Biochemist: Which surface of the target does the binder cover?

Structural biologist: Mostly a sheet of strands and its bordering loops, on a nuclear transport factor 2 family protein from Rhodococcus. Two binder helices lie across it.

Biochemist: The target sequence is MSIDSNLALLRYYAALDRSDAAAALGMVEPDVAFTLTLPGAVTRGRGPDDLRAYIDNRGTTERRHVPLRATRTDDVEFVYGAVTESGNVTGHFSATARVTDAGRIAAYLVVFDPEARVVESSTA

The starting binder is MSEENKKLKEFIIELFEDYVNSKKDDPKDALKVAEAMKDFYLEFIEDEELKEFIKEFYELLKKYLQ

This is the structural model for those sequences.
Amino acid sequence: MSIDSNLALLRYYAALDRSDAAAALGMVEPDVAFTLTLPGAVTRGRGPDDLRAYIDNRGTTERRHVPLRATRTDDVEFVYGAVTESGNVTGHFSATARVTDAGRIAAYLVVFDPEARVVESSTA
Amino acid sequence: MSEENKKLKEFIIELFEDYVNSKKDDPKDALKVAEAMKDFYLEFIEDEELKEFIKEFYELLKKYLQ
């Protein structure tokens, strides 16, 4: 029922949200493979140099990953949530990761949709 | 195991329904994302049931978005 905070993806995003790149890199395998999708673009990267460059290139705003759904089956994690910047939803993300026995991410896919979905009970 | 796969499949379906609805006017982007997801799963995920689901789901999305 509740979201399990022990998921590797959730620990990774928590580190990113506190601007701790070293901790975030510690949540992935040294030869992590990742796929990032943004509107109109699919970007692939591998290893610590690519991932650090992506992390460093994100800007410095107060960005948070707010998980709404999370699950794990065997060695695959899936997280869906909102992205906020300074408390405002700027879009939704989904992430799928394969996690090793050591608890680190070996491969992950993230999909970001900047067209926010309003699911709030107030007037939409 | 089968129950966890059911949950993951339901999340994937819900995600793509939301994503497809947001891209009604430009389905080409939705197809790019669906293909990237399919490619990722086929390369990196070992569970054969999930891989078969993703292949079938991707083909359904292609038909819907064309």

Structural biologist: Every structure and outcome here is a model's prediction, untested by experiment. Swapped residues are always the binder's, and the partners they touch are the target's.

Biochemist: What does p.Phe44Tyr/p.Glu46Lys do?

Structural biologist: Phe44, in helix 2, touches target Ala33 and Ala107 and makes a backbone hydrogen bond to Arg98; loop residue Glu46 has no steady partner. The mutant scores above the start and becomes the working design. Tyr44 rests against Arg98 and Ala107, while Lys46 forms a salt bridge with Asp75. Matching that acidic loop plausibly helps, though either swap could be responsible.

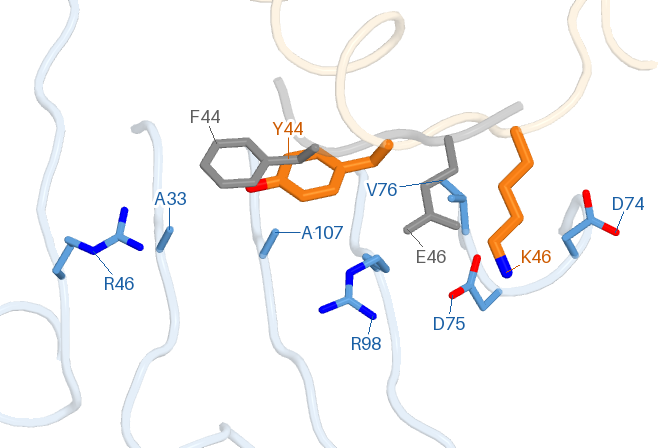
The p.Phe44Tyr/p.Glu46Lys swaps near target Asp75, Arg98 and Ala107, with old side chains gray, new ones orange and target residues blue. Each close-up shows one of several predicted models, with close polar atoms joined by dashes; some don't hold up in repeat predictions, and the text doesn't count them.

Biochemist: And p.Ser22His/p.Tyr41Glu?

Structural biologist: Ser22, in helix 1, hydrogen-bonds to target Asp113; Tyr41, in helix 2, lies against Phe78 and Thr96. This scores below the working design. His22 keeps the bond, but Glu41 loses Thr96, and a charge probably suits Phe78 less than a ring does.

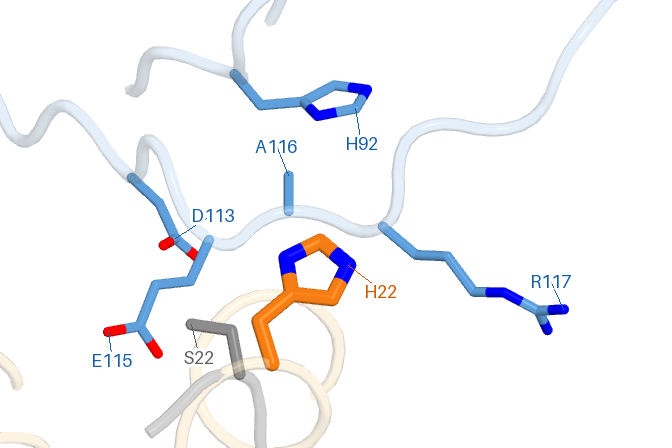
The p.Ser22His swap beside target Asp113 and Ala116.

Biochemist: What about p.Asp18Glu/p.Ser22Lys?

Structural biologist: Asp18, in helix 1, hydrogen-bonds to target Tyr80, and Ser22 to Asp113. The score is about level, so neither swap stays. Glu18 nears the like-charged Asp113 and Lys22 only grazes Val118, but new hydrogen bonds from binder Tyr19 to the target backbone may compensate.

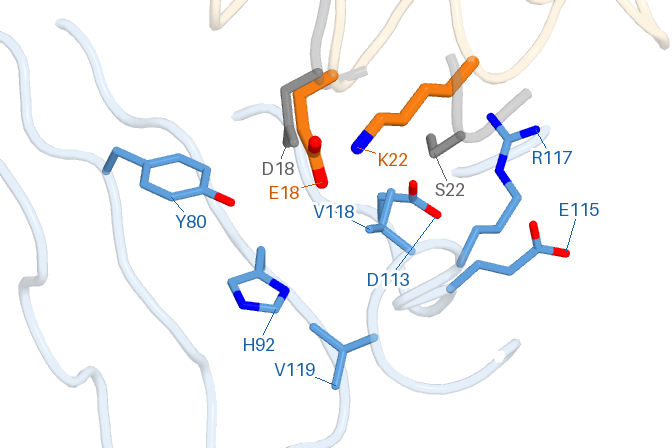
The p.Asp18Glu/p.Ser22Lys swaps near target Tyr80, Asp113 and Val118.

Biochemist: And p.Asp18Lys/p.Ser22Val?

Structural biologist: These replace the same partners of Tyr80 and Asp113, and the mutant scores about even with the working design. Lys18 and Val22 still touch those residues without hydrogen bonding, so both bonds look dispensable.

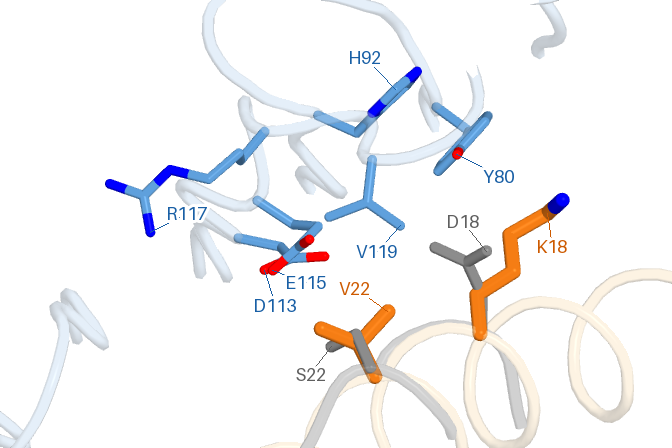
The p.Asp18Lys/p.Ser22Val swaps beside target Tyr80 and Asp113.

Biochemist: How does p.Ser22Val/p.Phe40Ile fare?

Structural biologist: Ser22 bonds to Asp113, while Phe40, in helix 2, covers target Thr96, Ala107, Tyr108 and Leu109. It scores far below the working design, with no reliable placement. Val22 is tolerated in the previous mutant, so suspicion falls on isoleucine, whose branching near the backbone may fit poorly.

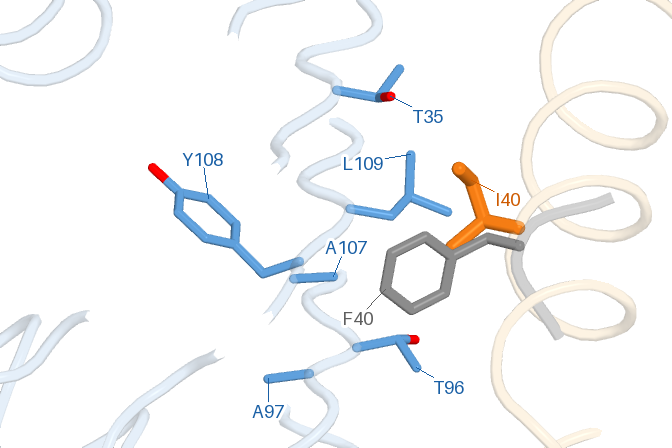
The p.Phe40Ile swap by target Thr96, Ala107 and Leu109.

Biochemist: What happens with p.Asp18Leu/p.Ser22Ala?

Structural biologist: The original pair bonds to Tyr80 and Asp113. The score is essentially unchanged, and the working design stands. Leu18 meets Tyr80 and Arg117, and Ala22 nestles by Asp113, Glu115 and Ala116, suggesting that nonpolar contact can substitute here.

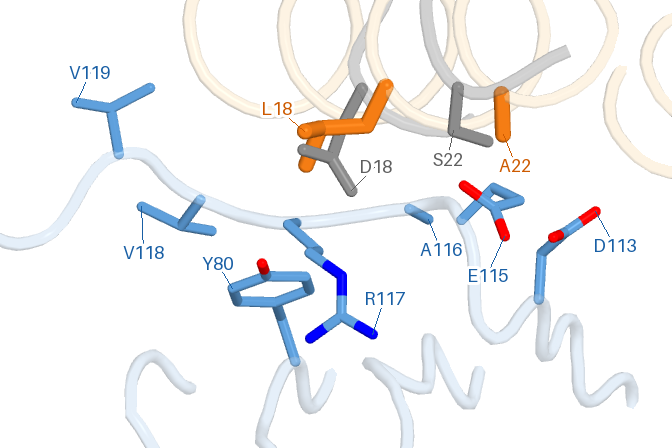
The p.Asp18Leu/p.Ser22Ala swaps near target Tyr80, Asp113 and Arg117.

Biochemist: And p.Asp29Leu/p.Lys46Ser?

Structural biologist: Asp29, in helix 2, hydrogen-bonds to the backbone of target Gly40, and Lys46 pairs with Asp75. The mutant falls far below the working design, and its position is uncertain. Leucine cannot make that bond, nor serine the salt bridge; either loss may matter.

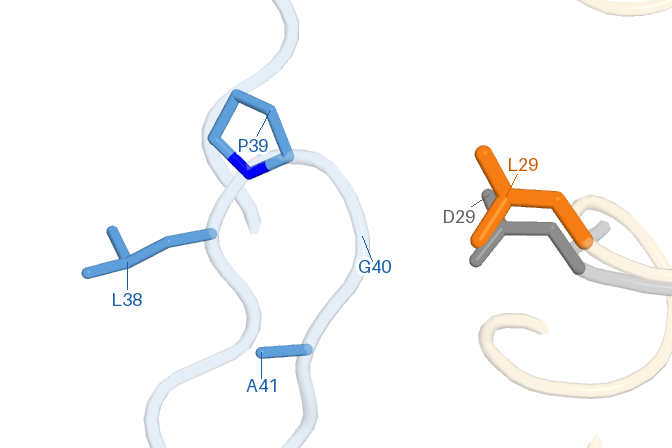
The p.Asp29Leu swap beside target Pro39 and Gly40.

Biochemist: What of p.Lys23Arg/p.Phe40Leu?

Structural biologist: Lys23, in helix 1, forms a salt bridge with target Asp113, and Phe40 covers the patch around Thr96 and Leu109. Scoring above the working design, this mutant replaces it. The binder shifts: Arg23 keeps the bridge and adds Glu115 and Ala116, while Leu40 lies along Ser94 to Thr96 and Leu109 to Val111. Arginine's broader reach may help, but the swaps cannot be separated.

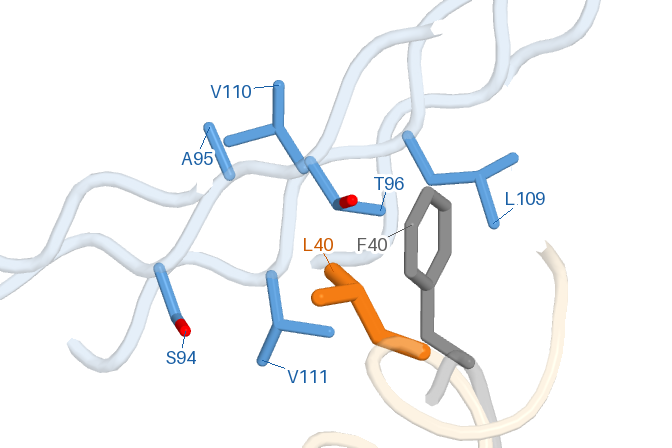
The p.Phe40Leu swap, overlaid near target Ser94, Thr96 and Val111.

Biochemist: And p.Ser22Ala/p.Ile45Thr?

Structural biologist: Ser22 now touches target His92 and Ala116, with backbone bonds to Arg117 and Val118; loop residue Ile45 contacts Phe78. The score is far below the working design's, without a dependable pose. Polar threonine may cover Phe78 poorly, though Ala22, tolerated earlier, could matter in this shifted arrangement.

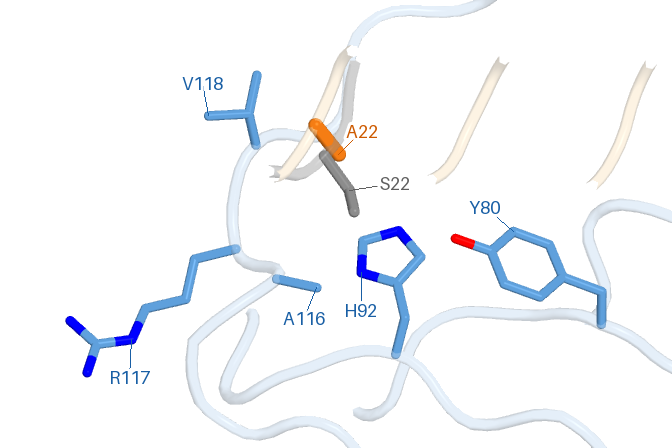
The p.Ser22Ala swap, overlaid near target His92, Ala116 and Arg117.

Biochemist: How about p.Leu15Trp/p.Asp18Val?

Structural biologist: Both original residues, in helix 1, touch target Tyr80, and Asp18 now pairs with Arg69. This scores far below the working design and cannot be placed confidently. Position 18 accepts varied residues earlier, so tryptophan's bulk is the likelier problem.

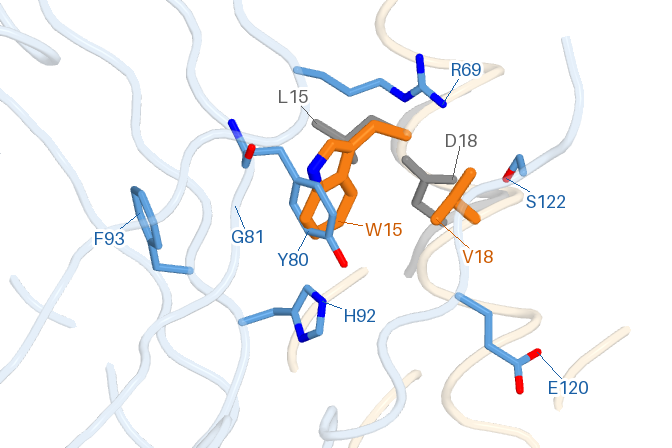
The p.Leu15Trp/p.Asp18Val swaps, overlaid near target Arg69 and Tyr80.

Biochemist: And p.Glu14Ser/p.Met37Lys?

Structural biologist: Glu14, in helix 1, forms a salt bridge with target Arg69; Met37, in helix 2, contacts Tyr80 and Val111. The mutant lands far below the working design, with no trustworthy complex. It removes a charge pair and puts a charge on a hydrophobic patch, both plausibly costly.

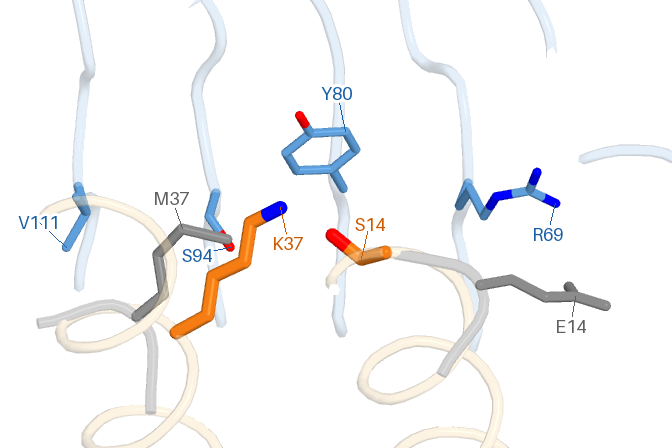
The p.Glu14Ser/p.Met37Lys swaps, overlaid near target Arg69, Tyr80 and Val111.

Biochemist: What does p.Asp18Ala/p.Leu40Phe do?

Structural biologist: Asp18 engages target Arg69 and Tyr80, and Leu40 spans the strands around Thr96 and Val111. This scores above the working design and takes over. The binder shifts again, Ala18 meets Val118, and Phe40 covers Thr96, Ala97 and Ala107 to Leu109. Binder Ile12 also regains Phe78, so improved nonpolar fit is a possible reason, with the credit unresolved.

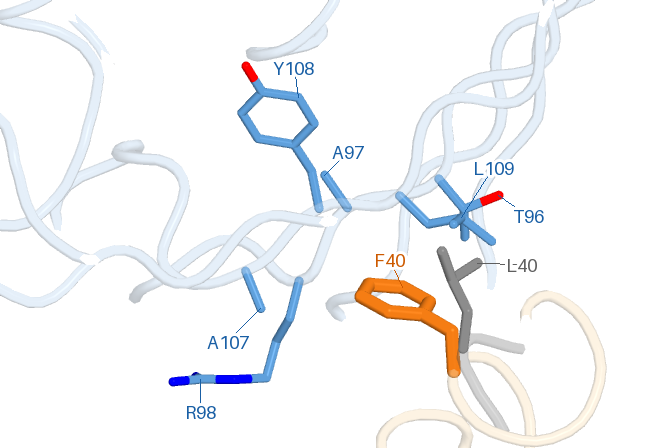
The p.Leu40Phe swap, overlaid near target Thr96, Ala107 and Leu109.

Biochemist: And p.Leu15Ile/p.Tyr19Gly?

Structural biologist: Leu15 touches target Tyr80. Tyr19, also in helix 1, hydrogen-bonds to the backbone from His92 to Ser94 and contacts Val111 to Asp113. The mutant scores about the same and is not kept. Ile15 adds Ser94, while Gly19 hardly reaches Asp113. The contacts don't explain why losing the ring costs so little.

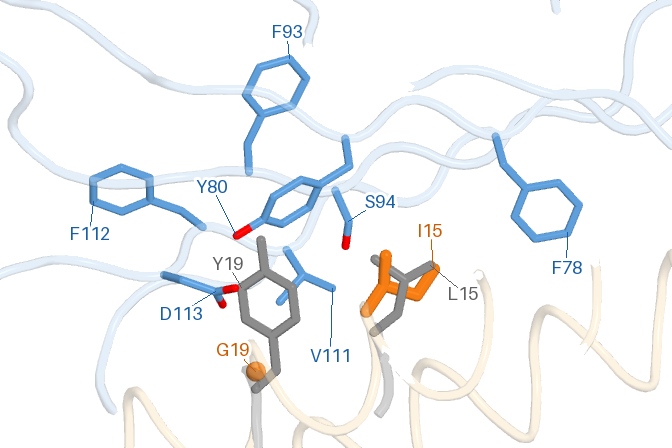
The p.Leu15Ile/p.Tyr19Gly swaps near target Tyr80, Ser94 and Asp113.

Biochemist: What about p.Arg23Ser/p.Phe40Gln?

Structural biologist: Arg23 touches target Pro39 and pairs with Asp113; Phe40 fills its patch on the sheet. The score drops below the working design's. Ser23 only brushes Asp113 and Gln40 retains just Leu109, so lost charge pairing and lost hydrophobic cover may both count.

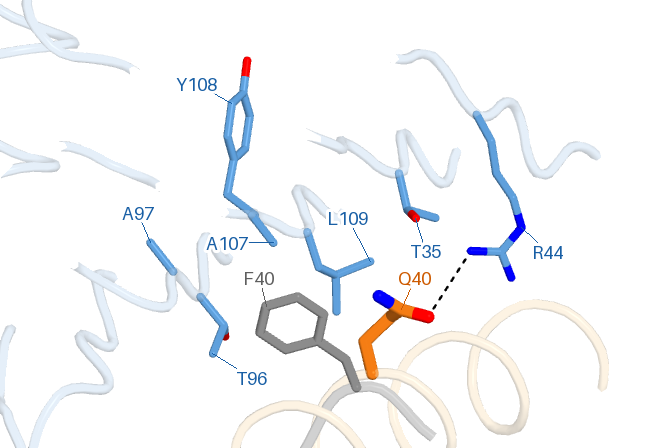
The p.Phe40Gln swap near target Thr96, Ala107 and Leu109.

Biochemist: And p.Ile12Ala/p.Ala18Asp?

Structural biologist: Ile12, in helix 1, leans on target Phe78, and Ala18 on Val118. This scores far below the working design. Ala12 has no steady partner, while Asp18 bonds to the Arg117 backbone. Earlier working designs carry Asp18, so shrinking Ile12 seems likelier to blame, though neither swap is isolated.

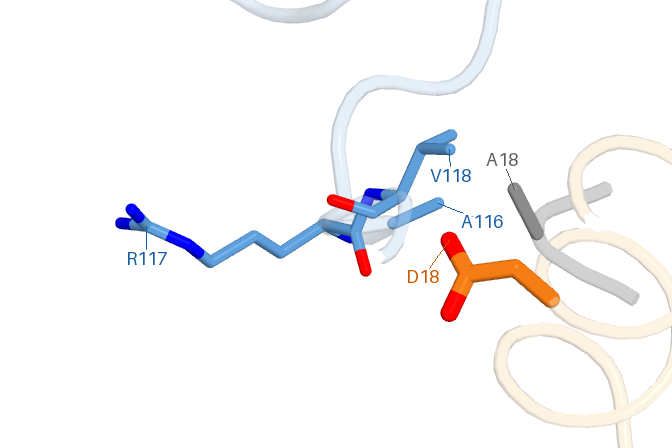
The p.Ala18Asp swap beside target Arg117 and Val118.

Biochemist: How does p.Leu15Lys/p.Phe40Tyr fare?

Structural biologist: Leu15 contacts target Tyr80, and Phe40 the patch around Thr96 and Leu109. It ends up far below the working design, its placement unresolved. Both swaps bring polar groups into nonpolar contacts, which probably disfavors them.

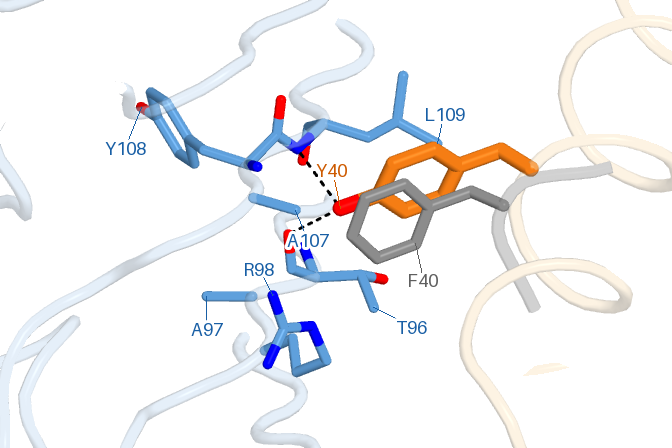
The p.Phe40Tyr swap near target Thr96, Ala107 and Leu109.

Biochemist: And p.Glu14Thr/p.Leu15Ile?

Structural biologist: Glu14 pairs with target Arg69, touches Val118 and Glu120, and hydrogen-bonds to Ser121; Leu15 meets Tyr80. The mutant scores below the working design. Thr14 merely skims Arg69 and Val118, while Ile15 touches Tyr80 and Ser94, as in the level-scoring mutant with Gly19. That points to the loss of glutamate's charge and reach.

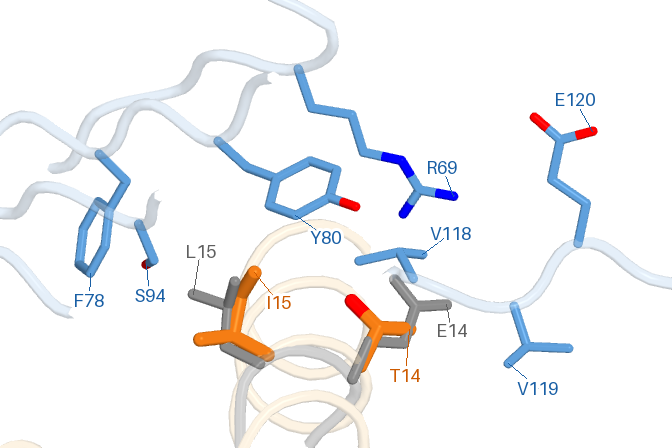
The p.Glu14Thr/p.Leu15Ile swaps near target Arg69, Tyr80 and Val118.

Biochemist: What happens with p.Glu10Ala/p.Phe40Tyr?

Structural biologist: Glu10, in helix 1, scarcely contacts target Ser121, while Phe40 covers Thr96, Ala97 and Ala107 to Leu109. This scores below the working design. Ala10 has no steady partner; Tyr40 hydrogen-bonds to Thr35 but leaves Thr96, Ala97 and Ala107. The hydroxyl probably draws the ring off its patch.

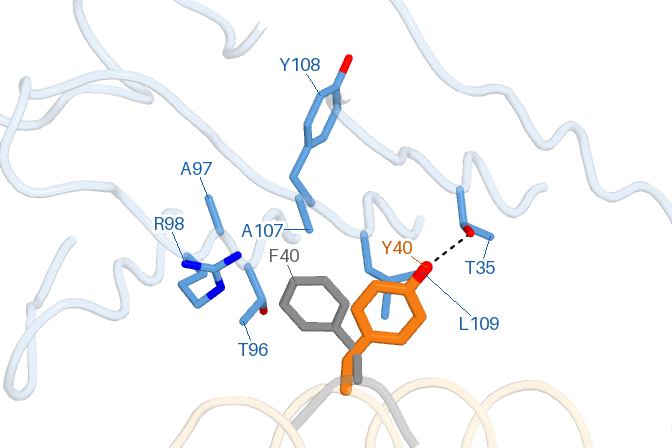
The p.Phe40Tyr swap near target Thr35, Tyr108 and Leu109.

Biochemist: Which design is best overall?

Structural biologist: The one carrying p.Asp18Ala/p.Lys23Arg/p.Phe44Tyr/p.Glu46Lys, which scores far above the start and has a confidently predicted interface.

Its sequence is MSEENKKLKEFIIELFEAYVNSRKDDPKDALKVAEAMKDFYLEYIKDEELKEFIKEFYELLKKYLQ

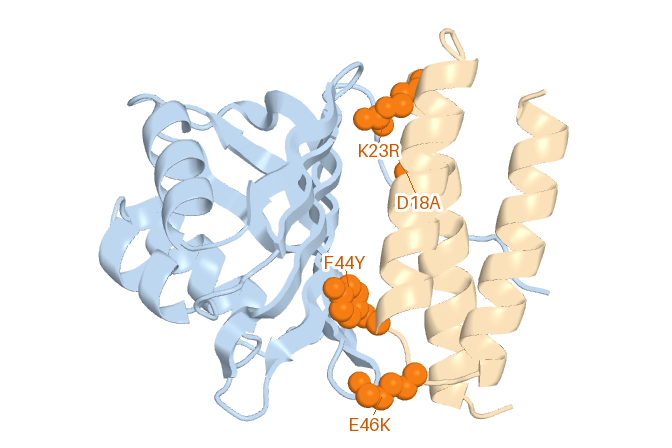
The final complex, with the target pale blue, the binder pale orange and side chains that differ from the start as orange spheres.

Biochemist: So what does this target want from a binder?

Structural biologist: The predictions favor a hydrophobic center: binder Leu8, Phe11, Ile12, Leu15 and Tyr41 around target Phe78 and Tyr80, Met37 against Leu109 and Val111, and Phe40 and Tyr44 near Ala107. Leucine also serves at 40, in a shifted pose.

At the rim they favor complementary polar groups: binder Glu14 for target Arg69, Arg23 for Asp113, Lys46 for Asp75 and Asp29 for the Gly40 backbone. Binder positions 18 and 22 often tolerate change, and Tyr19 may matter less than its contacts suggest.

They disfavor isoleucine, glutamine or tyrosine at 40, tryptophan or lysine at 15, charges at 37 or 41, and shortened side chains at 12, 14 or 45. Because the swaps come in pairs, each single-position preference remains an inference.